# Interface edits in a nanobody designed against a Paenibacillaceae transcriptional regulator

The target was a transcriptional regulator from Paenibacillaceae.

Target sequence: MLKKGLSYSVVTFLRSIWFPVIGNFNDLHPEYEVRDFNNRYRYLDLAYMPGGAKGCIEIHDYRSHARDIEVERFKDLCMKQALLVLDDWSFLPIAYLSIRDDPGVCKQLVLSFVGKFLSIDIASGLNWAEKETIRFSSRLMRTFEARELSAHLSLSEHRTRVILRSLVAKNILVVASGKQRYRTYRLNDKNLTGATAINQSKMPPLNF

Starting nanobody, numbered sequentially rather than by an antibody scheme: EVQLVESGGGLVQAGGSLRLSCVASGITLDDRFLAWYRQPPGNERDWVATIDGDYTKYADSVKGRFTVSRDNAKNTLYLQMNSLEPEDTATYYCWDLNYNIWGQGTLVTVSS

Structure prediction before any mutation:
């Protein structure tokens, strides 16, 4: 069967938002097939499935056409979201116009969304504080000091530095800059791709 | 029909050079997100290089040795591979984001 190409909205999102932030398309599945309540097929714009997780990204393009079309699209959107929620999918809706008008916000949303799933794959065997550190790091989009994490975790700076050393030793975080107590940290760039702690270039993005 | 056809592979000695071509039909390659991947024997496909407009990015293993480029007039994507190493032995594929399609691949064998 010949491919008909991805929608313009999805391509724009991938080129302008996803790739600049993540650097690859690993674990993304376009037009991912799910079943509705009538056992008929529905297709997600993108499924993000690191380690079998269920993440859905939908790019919503608003049109100011006939009102009846708007109503039916709204009903269908609500039904799709209900199916996803009931089947334990995490759902990230992105308005197409936000890609144009607020690309920085869209990039932050993508980082936060991916961060939800990093704790599932790379956090296997990690304690609660280590998992939360990964989530905190993925949401910031910048480097951070131990003091900031200490405040977030409500732990002493000493205990926080133990956590940071553990995650650096596991190659999950890297030291970004600074000296001893002013040292800054960030997620290892390889972990931003949804990959394991090993730096791997995966199969062709957007399989089948 | 949309197709990508890779060519230019072959046997080359370590330290040598090759230029791979990927000719598109059914689409134009201008203003597209394009990439090269490679599949070493018995292994998974690995990303090699990306081009999108003026933006290029390379895998660490090929930085400084490989150059991706595009000739819109010939509707062709290129991969210039210099200072080839036996580890570069693989089937090379071009890829188009918009259609999420691959070519058939072209085999590059680098002997020592």
């Amino acid at each position: 069967m010949l491919k008909k190409g991805l929608s313009y909205s999805v391509v724009t999102f991938l080129r302008s938002i996803w790739f600049p932030v993540i650097g690859n398309f690993n674990d993304l599945h376009p037009e991912y097939e799910v079943r509705d309540f009538n056992n008929r097929y529905r297709y997600l714009d993108l499924a993000y499935m690191p380690g079998g997780a269920k993440g859905c990204i939908e790019i919503h393009d608003y049109r100011s056409h006939a009102r009846d079309i708007e109503v039916e699209r709204f009903k269908d959107l609500c039904m799709k979201q209900a199916l996803l929620v009931l089947d334990d999918w995490s759902f990230l809706p992105i308005a197409y116009l936000s890609i144009r008008d607020d690309p920085g916000v869209c990039k932050q949303l993508v980082l936060s969304f991916v961060g939800k799933f990093l704790s599932i794959d790379i956090a296997s065997g990690l304690n609660w504080a280590e998992k939360e550190t990964i989530r905190f790091s993925s949401r910031l989009m910048r480097t951070f000091e131990a003091r900031e994490l200490s405040a977030h975790l409500s732990l002493s700076e000493h205990r926080t530095r133990v956590i940071l050393r553990s995650l650096v030793a596991k190659n999950i975080l890297v030291v970004a800059s600074g000296k001893q107590r002013y040292r800054t940290y960030r997620l290892n760039d390889k972990n931003l791709t949804g990959a394991t702690a090993i730096n791997q270039s995966k199969m062709p993005p957007l399989n089948f | 029909e949309v197709q990508l056809v890779e060519s230019g592979g072959g046997l080359v000695q370590a330290g040598g050079s090759l230029r791979l071509s990927c000719v598109a039909s059914g689409i134009t390659l201008d203003d597209r997100f394009l990439a090269w991947y490679r599949q070493p024997p018995g292994n998974e496909r690995d990303w090699v290089a990306t081009i999108d407009g003026d933006y290029t990015k390379y895998a660490d293993s090929v930085k400084g040795r490989f150059t991706v480029s595009r000739d819109n007039a010939k509707n062709t994507l290129y991969l210039q591979m210099n200072s080839l190493e036996p580890e570069d032995t693989a089937t090379y594929y071009c890829w188009d984001l918009n259609y999420n399609i691959w070519g058939q691949g072209t085999l590059v064998t680098v002997s020592s």

All structures and binding outcomes described here were computed predictions, and none was measured in an experiment.

## 1. N98Y

In the starting design, which served as the first reference, CDR3 residue N98 made a backbone-to-backbone hydrogen bond with target L6 and rested against target V11. The N98Y candidate was compared with this reference, and its predicted binding was far worse.

It could not be placed reliably on the target. An aromatic ring may have been too bulky for a site where the two backbones ran so close together. The edit was discarded.

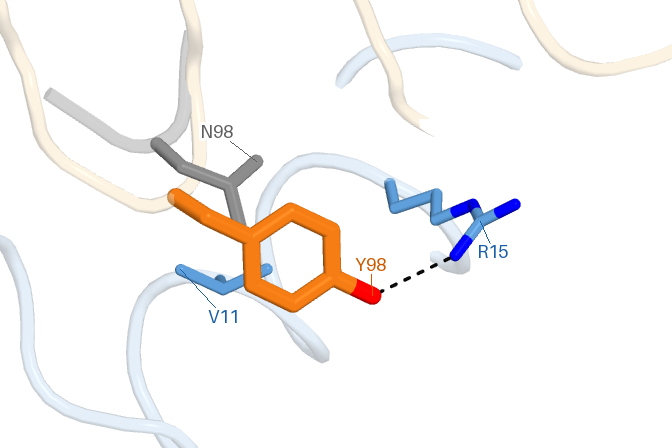
N98Y near target V11 and R15, with the old side chain in gray, the new one in orange and target residues in blue. In every panel, a dashed line is a polar contact in that particular model; only those that persist from model to model count as bonds in the text.

## 2. N100Q

N100Q lengthened a CDR3 side chain that touched target L206 and hydrogen-bonded to its backbone. The predicted verdict was improved binding.

Q100 gave up that hydrogen bond but lay against both target L6 and L206, while binder L97 lost contact with target R15. The extra methylene probably helped the side chain span the two leucines. This candidate became the reference.

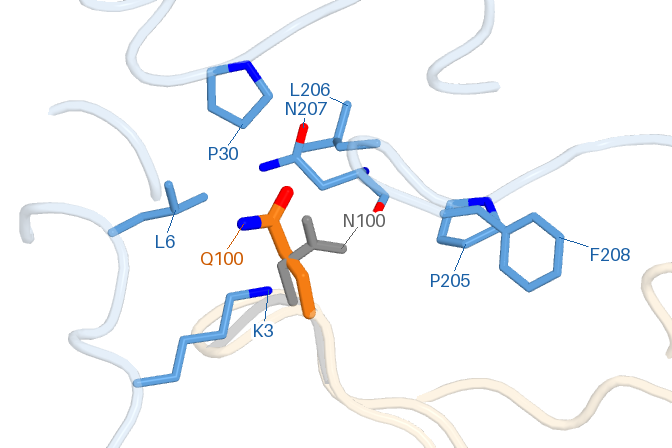
N100Q among target residues including K3, L6, P205 and L206.

## 3. N98Q

N98Q extended the binder residue that paired with the backbone of target L6 and touched target V11. With this edit, modelled binding rose.

Q98 retained both interactions, and binder K57 gained a hydrogen bond to the backbone of target G23. A longer, flexible amide may have fitted where the rigid tyrosine had not, although the unchanged local contacts left the cause uncertain. The edit was carried forward alongside N100Q.

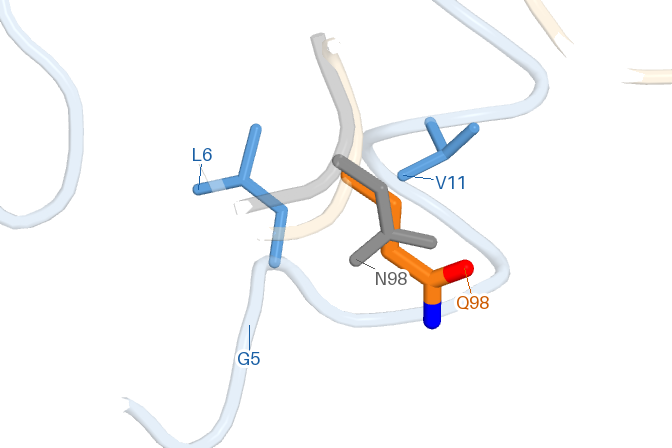
N98Q beside target G5, L6 and V11.

## 4. R32W

R32W placed tryptophan at a CDR1 position where arginine only grazed target R15. This candidate was predicted to bind the target much more loosely.

W32 had equally little contact with target R15. Elsewhere, binder D52 gained packing against that arginine, and binder Y37 parted from target P204. These small changes did not readily explain so large a loss. R32 was retained.

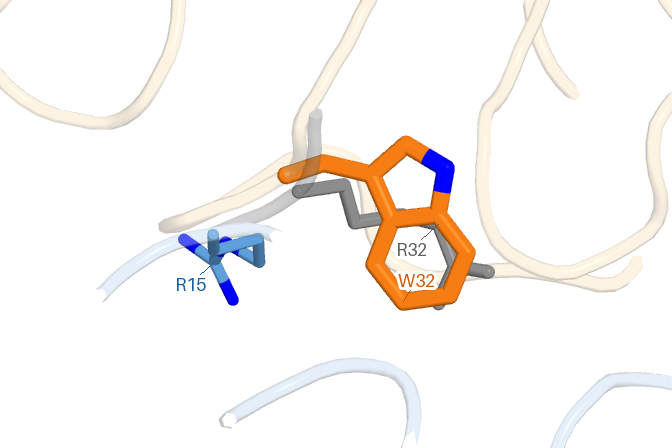
R32W with target R15.

## 5. Y55D and W95R

Two aromatic residues were replaced together: Y55D removed a CDR2 ring that lay against target F19, and W95R removed a CDR3 ring that touched target F25 and P205. The resulting complex was expected to hold together far less tightly than the reference.

No dependable binding arrangement emerged. Placing charges against nonpolar surfaces was a plausible cause, but the comparison could not separate the two edits. The pair was rejected.

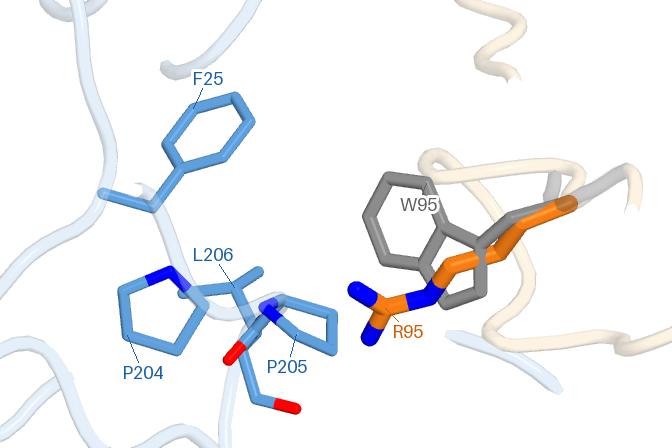
W95R laid onto the earlier design's pose, with target F25, P204, P205 and L206.

## 6. L97F

L97, in CDR3, sat among target L14, F25 and L206. When the L97F candidate was assessed against the reference, its computed binding was much worse.

Its position on the target was uncertain. Because phenylalanine is also hydrophobic, the loss suggested a constraint of shape, with room for a branched leucine but not a larger, flat ring. Leucine stayed.

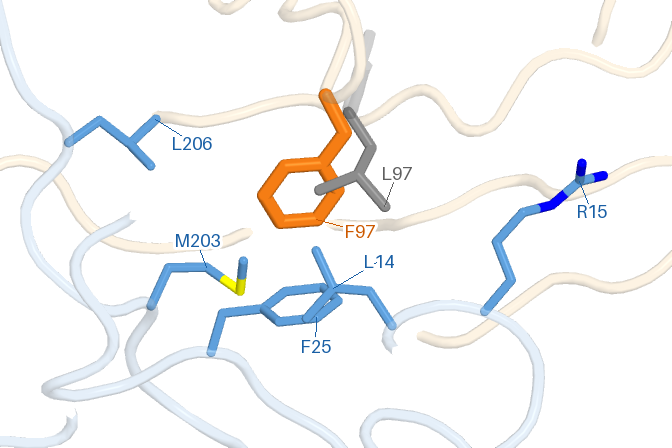
L97F with target L14, R15, F25, M203 and L206.

## 7. D52E

D52E added a methylene to a CDR2 aspartate that formed a salt bridge with target R15. In the prediction, binding worsened sharply.

The candidate had no well-defined placement. Since the charge was preserved, the salt bridge probably depended on the precise reach of the shorter side chain. The reference was unchanged.

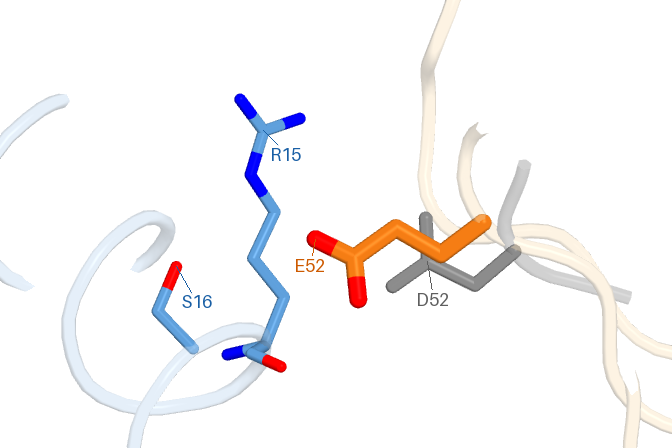
D52E beside target R15 and S16.

## 8. D31L

D31, in CDR1, engaged target R15 through both a salt bridge and a backbone hydrogen bond. When D31L was tried, modelled binding dropped steeply.

L31 kept the backbone hydrogen bond but could not form the salt bridge. This pointed to the carboxylate as an important partner for the target arginine, and D31 was kept.

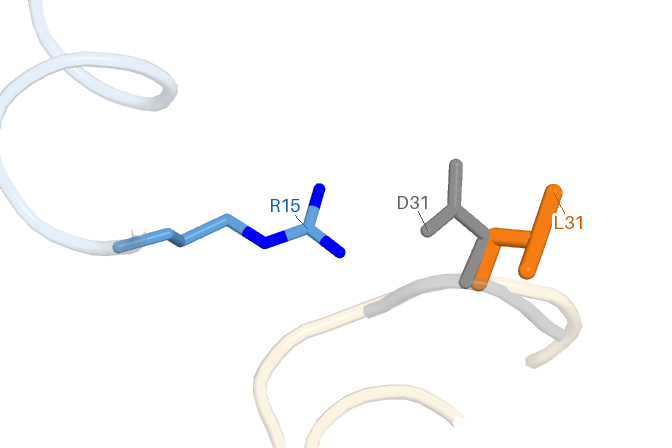
D31L with target R15.

## 9. T50N and L97R

T50N altered a CDR2 residue touching target F19, while L97R replaced the leucine lodged among target L14, F25 and L206. The candidate was predicted to bind far more loosely than the reference.

No trustworthy pose was obtained. A long, charged side chain in that hydrophobic cluster was a likely liability, consistent with the sensitivity seen for L97F, but T50N could also have contributed. Neither edit was kept.

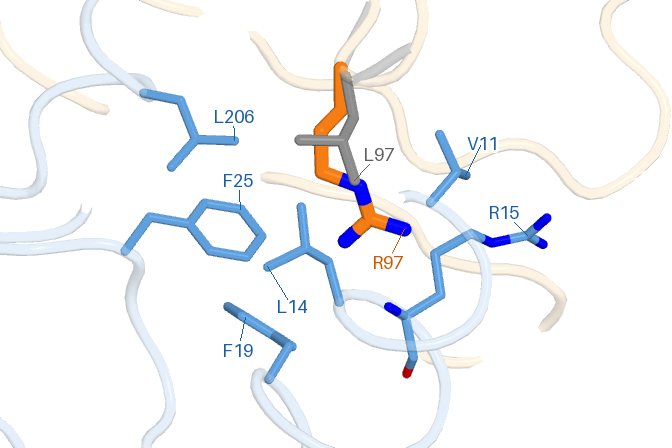
L97R laid onto the earlier design's pose, among target residues including L14, R15, F25 and L206.

## 10. Q98D

Q98D put a short, acidic side chain at the position that contacted target V11 and the backbone of target L6. The modelled complex was much less tightly bound than the reference.

D98 preserved both local interactions, but binder D46 lost a salt bridge with target K202, and binder Y99 lost contact with target K4. Since the similarly sized asparagine had been tolerated, a charge beside the nonpolar valine seemed the likelier problem. Glutamine remained.

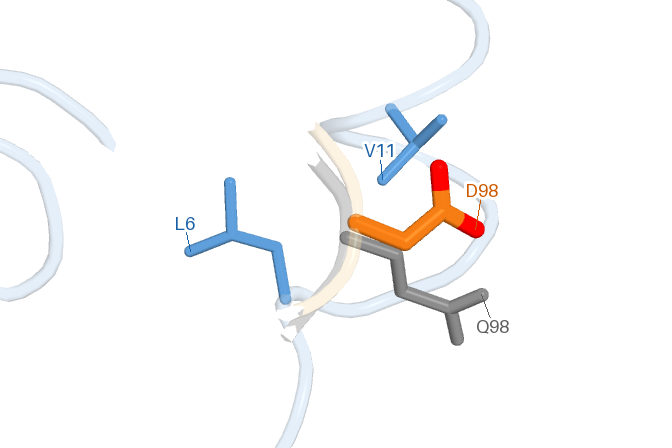
Q98D beside target L6 and V11.

## 11. D52Y

D52Y exchanged the CDR2 salt-bridge partner of target R15 for tyrosine. Set against the reference, its predicted binding was judged far worse.

The binding geometry could not be established with confidence. Tyrosine removed the charge and added bulk, and together with D52E the result suggested that this site needed a short acid. The edit was dropped.

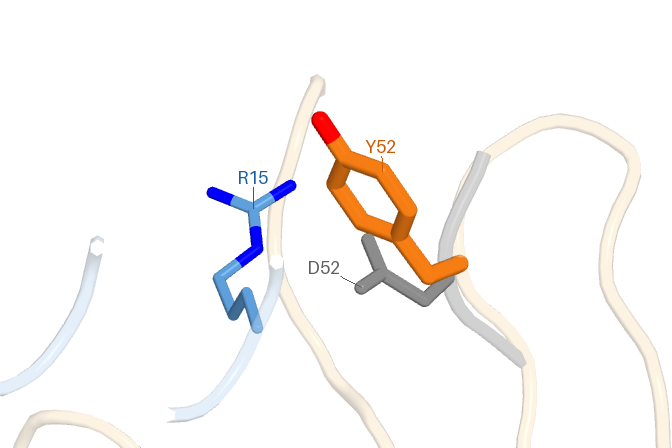
D52Y laid onto the earlier design's pose, with target R15.

## 12. T50L and Y55D

T50L and Y55D changed two CDR2 residues that both leaned on target F19. The computed verdict was that binding improved.

L50 touched target F19 and also reached target M203, whereas D55 made no persistent target contact. The salt bridge from binder D46 to target K202 disappeared, as did the hydrogen bond from binder K57 to target G23, so neither appeared essential.

Broader hydrophobic packing by leucine was a plausible source of the gain, although neither edit was tested alone. The tolerance of Y55D here also cast suspicion on W95R in candidate 5, without isolating it. T50L and Y55D both entered the reference.

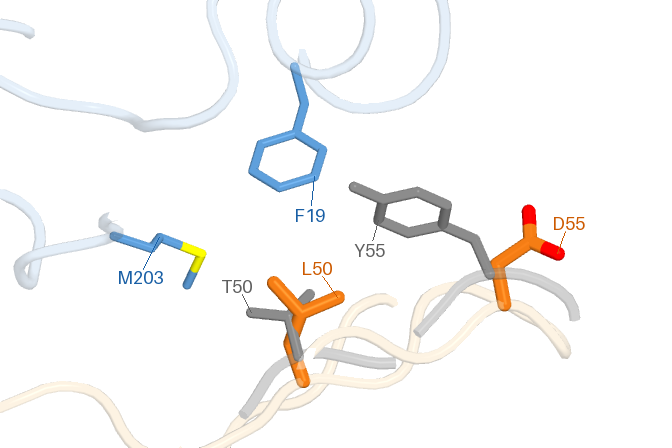
T50L and Y55D with target F19 and M203.

## 13. R32M

R32M substituted methionine for the CDR1 arginine that lay at the fringe of target R15. With this edit, predicted binding fell.

M32 remained marginal to the interface, and binder L97 regained contact with target R15. Again the contacts offered no clear explanation. As both replacements at this position were uncharged, arginine may have contributed through its charge or by supporting the loop that carried D31. The edit was not adopted.

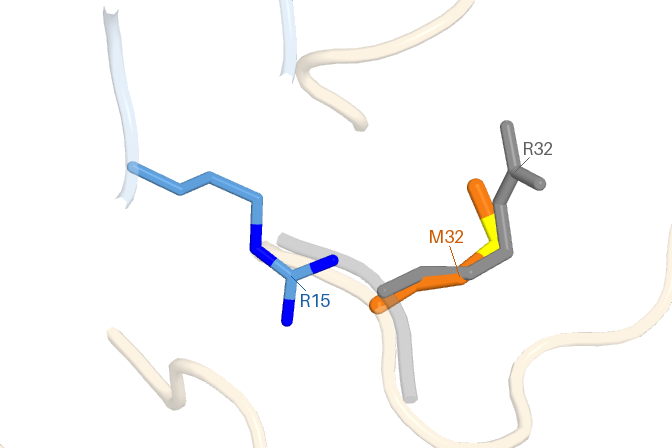
R32M with target R15.

## 14. K57V

K57V shortened a CDR2 lysine that rested on target F19 in the reference. The complex was predicted to be about as tightly bound as before.

V57 had no lasting target contact, and the pose shifted. Binder Y37 lost its hydrogen bond to the backbone of target M203 and met target L206, from which binder W95 and Q100 withdrew. The lysine therefore seemed dispensable, perhaps because the rearranged packing compensated. With no gain, the reference stood.

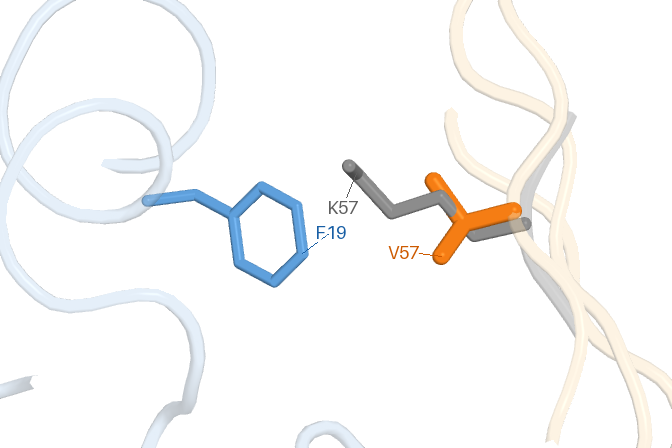
K57V beside target F19.

## 15. Y99F

Y99F removed the hydroxyl from a CDR3 tyrosine lying along target K4 and G5. Compared with the reference, its computed binding was roughly equivalent.

F99 kept both contacts, which suggested that the hydroxyl contributed little. The edit was not carried forward.

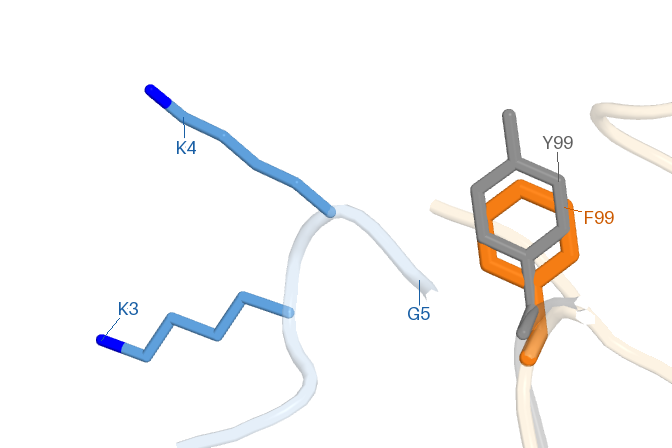
Y99F beside target K3, K4 and G5.

## The resulting design and the target's preferences

The best design was candidate 12, which carried T50L, Y55D, N98Q and N100Q. It was predicted to bind far better than the starting nanobody, and its interface was modelled with confidence.

Final sequence: EVQLVESGGGLVQAGGSLRLSCVASGITLDDRFLAWYRQPPGNERDWVALIDGDDTKYADSVKGRFTVSRDNAKNTLYLQMNSLEPEDTATYYCWDLQYQIWGQGTLVTVSS

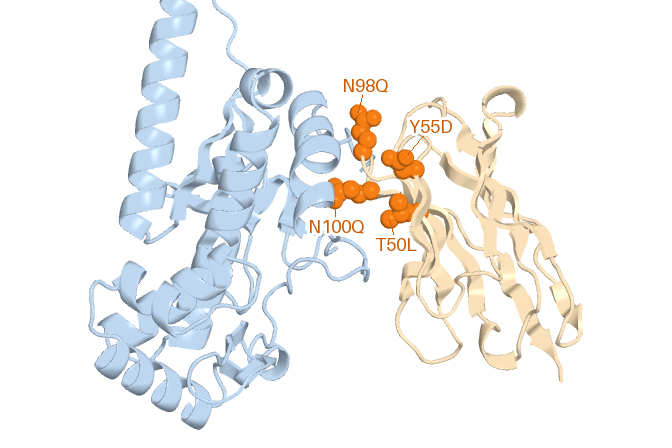
The whole final complex, with the target in pale blue, the binder in pale orange and the side chains that differ from the start as orange spheres.

The predictions favored aspartates at binder positions 31 and 52, both paired with target R15. Beside this charged site, they favored hydrophobic coverage, with binder L97 fitted among target L14, F25 and L206, and binder W95 against target F25 and L206. Binder L50 bridged target F19 and M203, although its benefit was seen only together with Y55D. Binder F33 and the framework residues Y37, W47 and W102 added aromatic contacts but were never varied.

In CDR3, glutamine was preferred to asparagine at both position 98, which paired with the backbone of target L6, and position 100, which spanned target L6 and L206. There was more latitude at binder position 99, where tyrosine and phenylalanine served about equally, and at position 57, which accepted valine.

The predictions argued against removing either acid facing target R15, lengthening binder D52, or placing an aromatic ring at binder position 97 or 98. They also disfavored an acid at position 98 and, on the weaker evidence of paired edits, arginine at position 95 or 97. Binder R32 was best left in place, despite its scant contact with the target.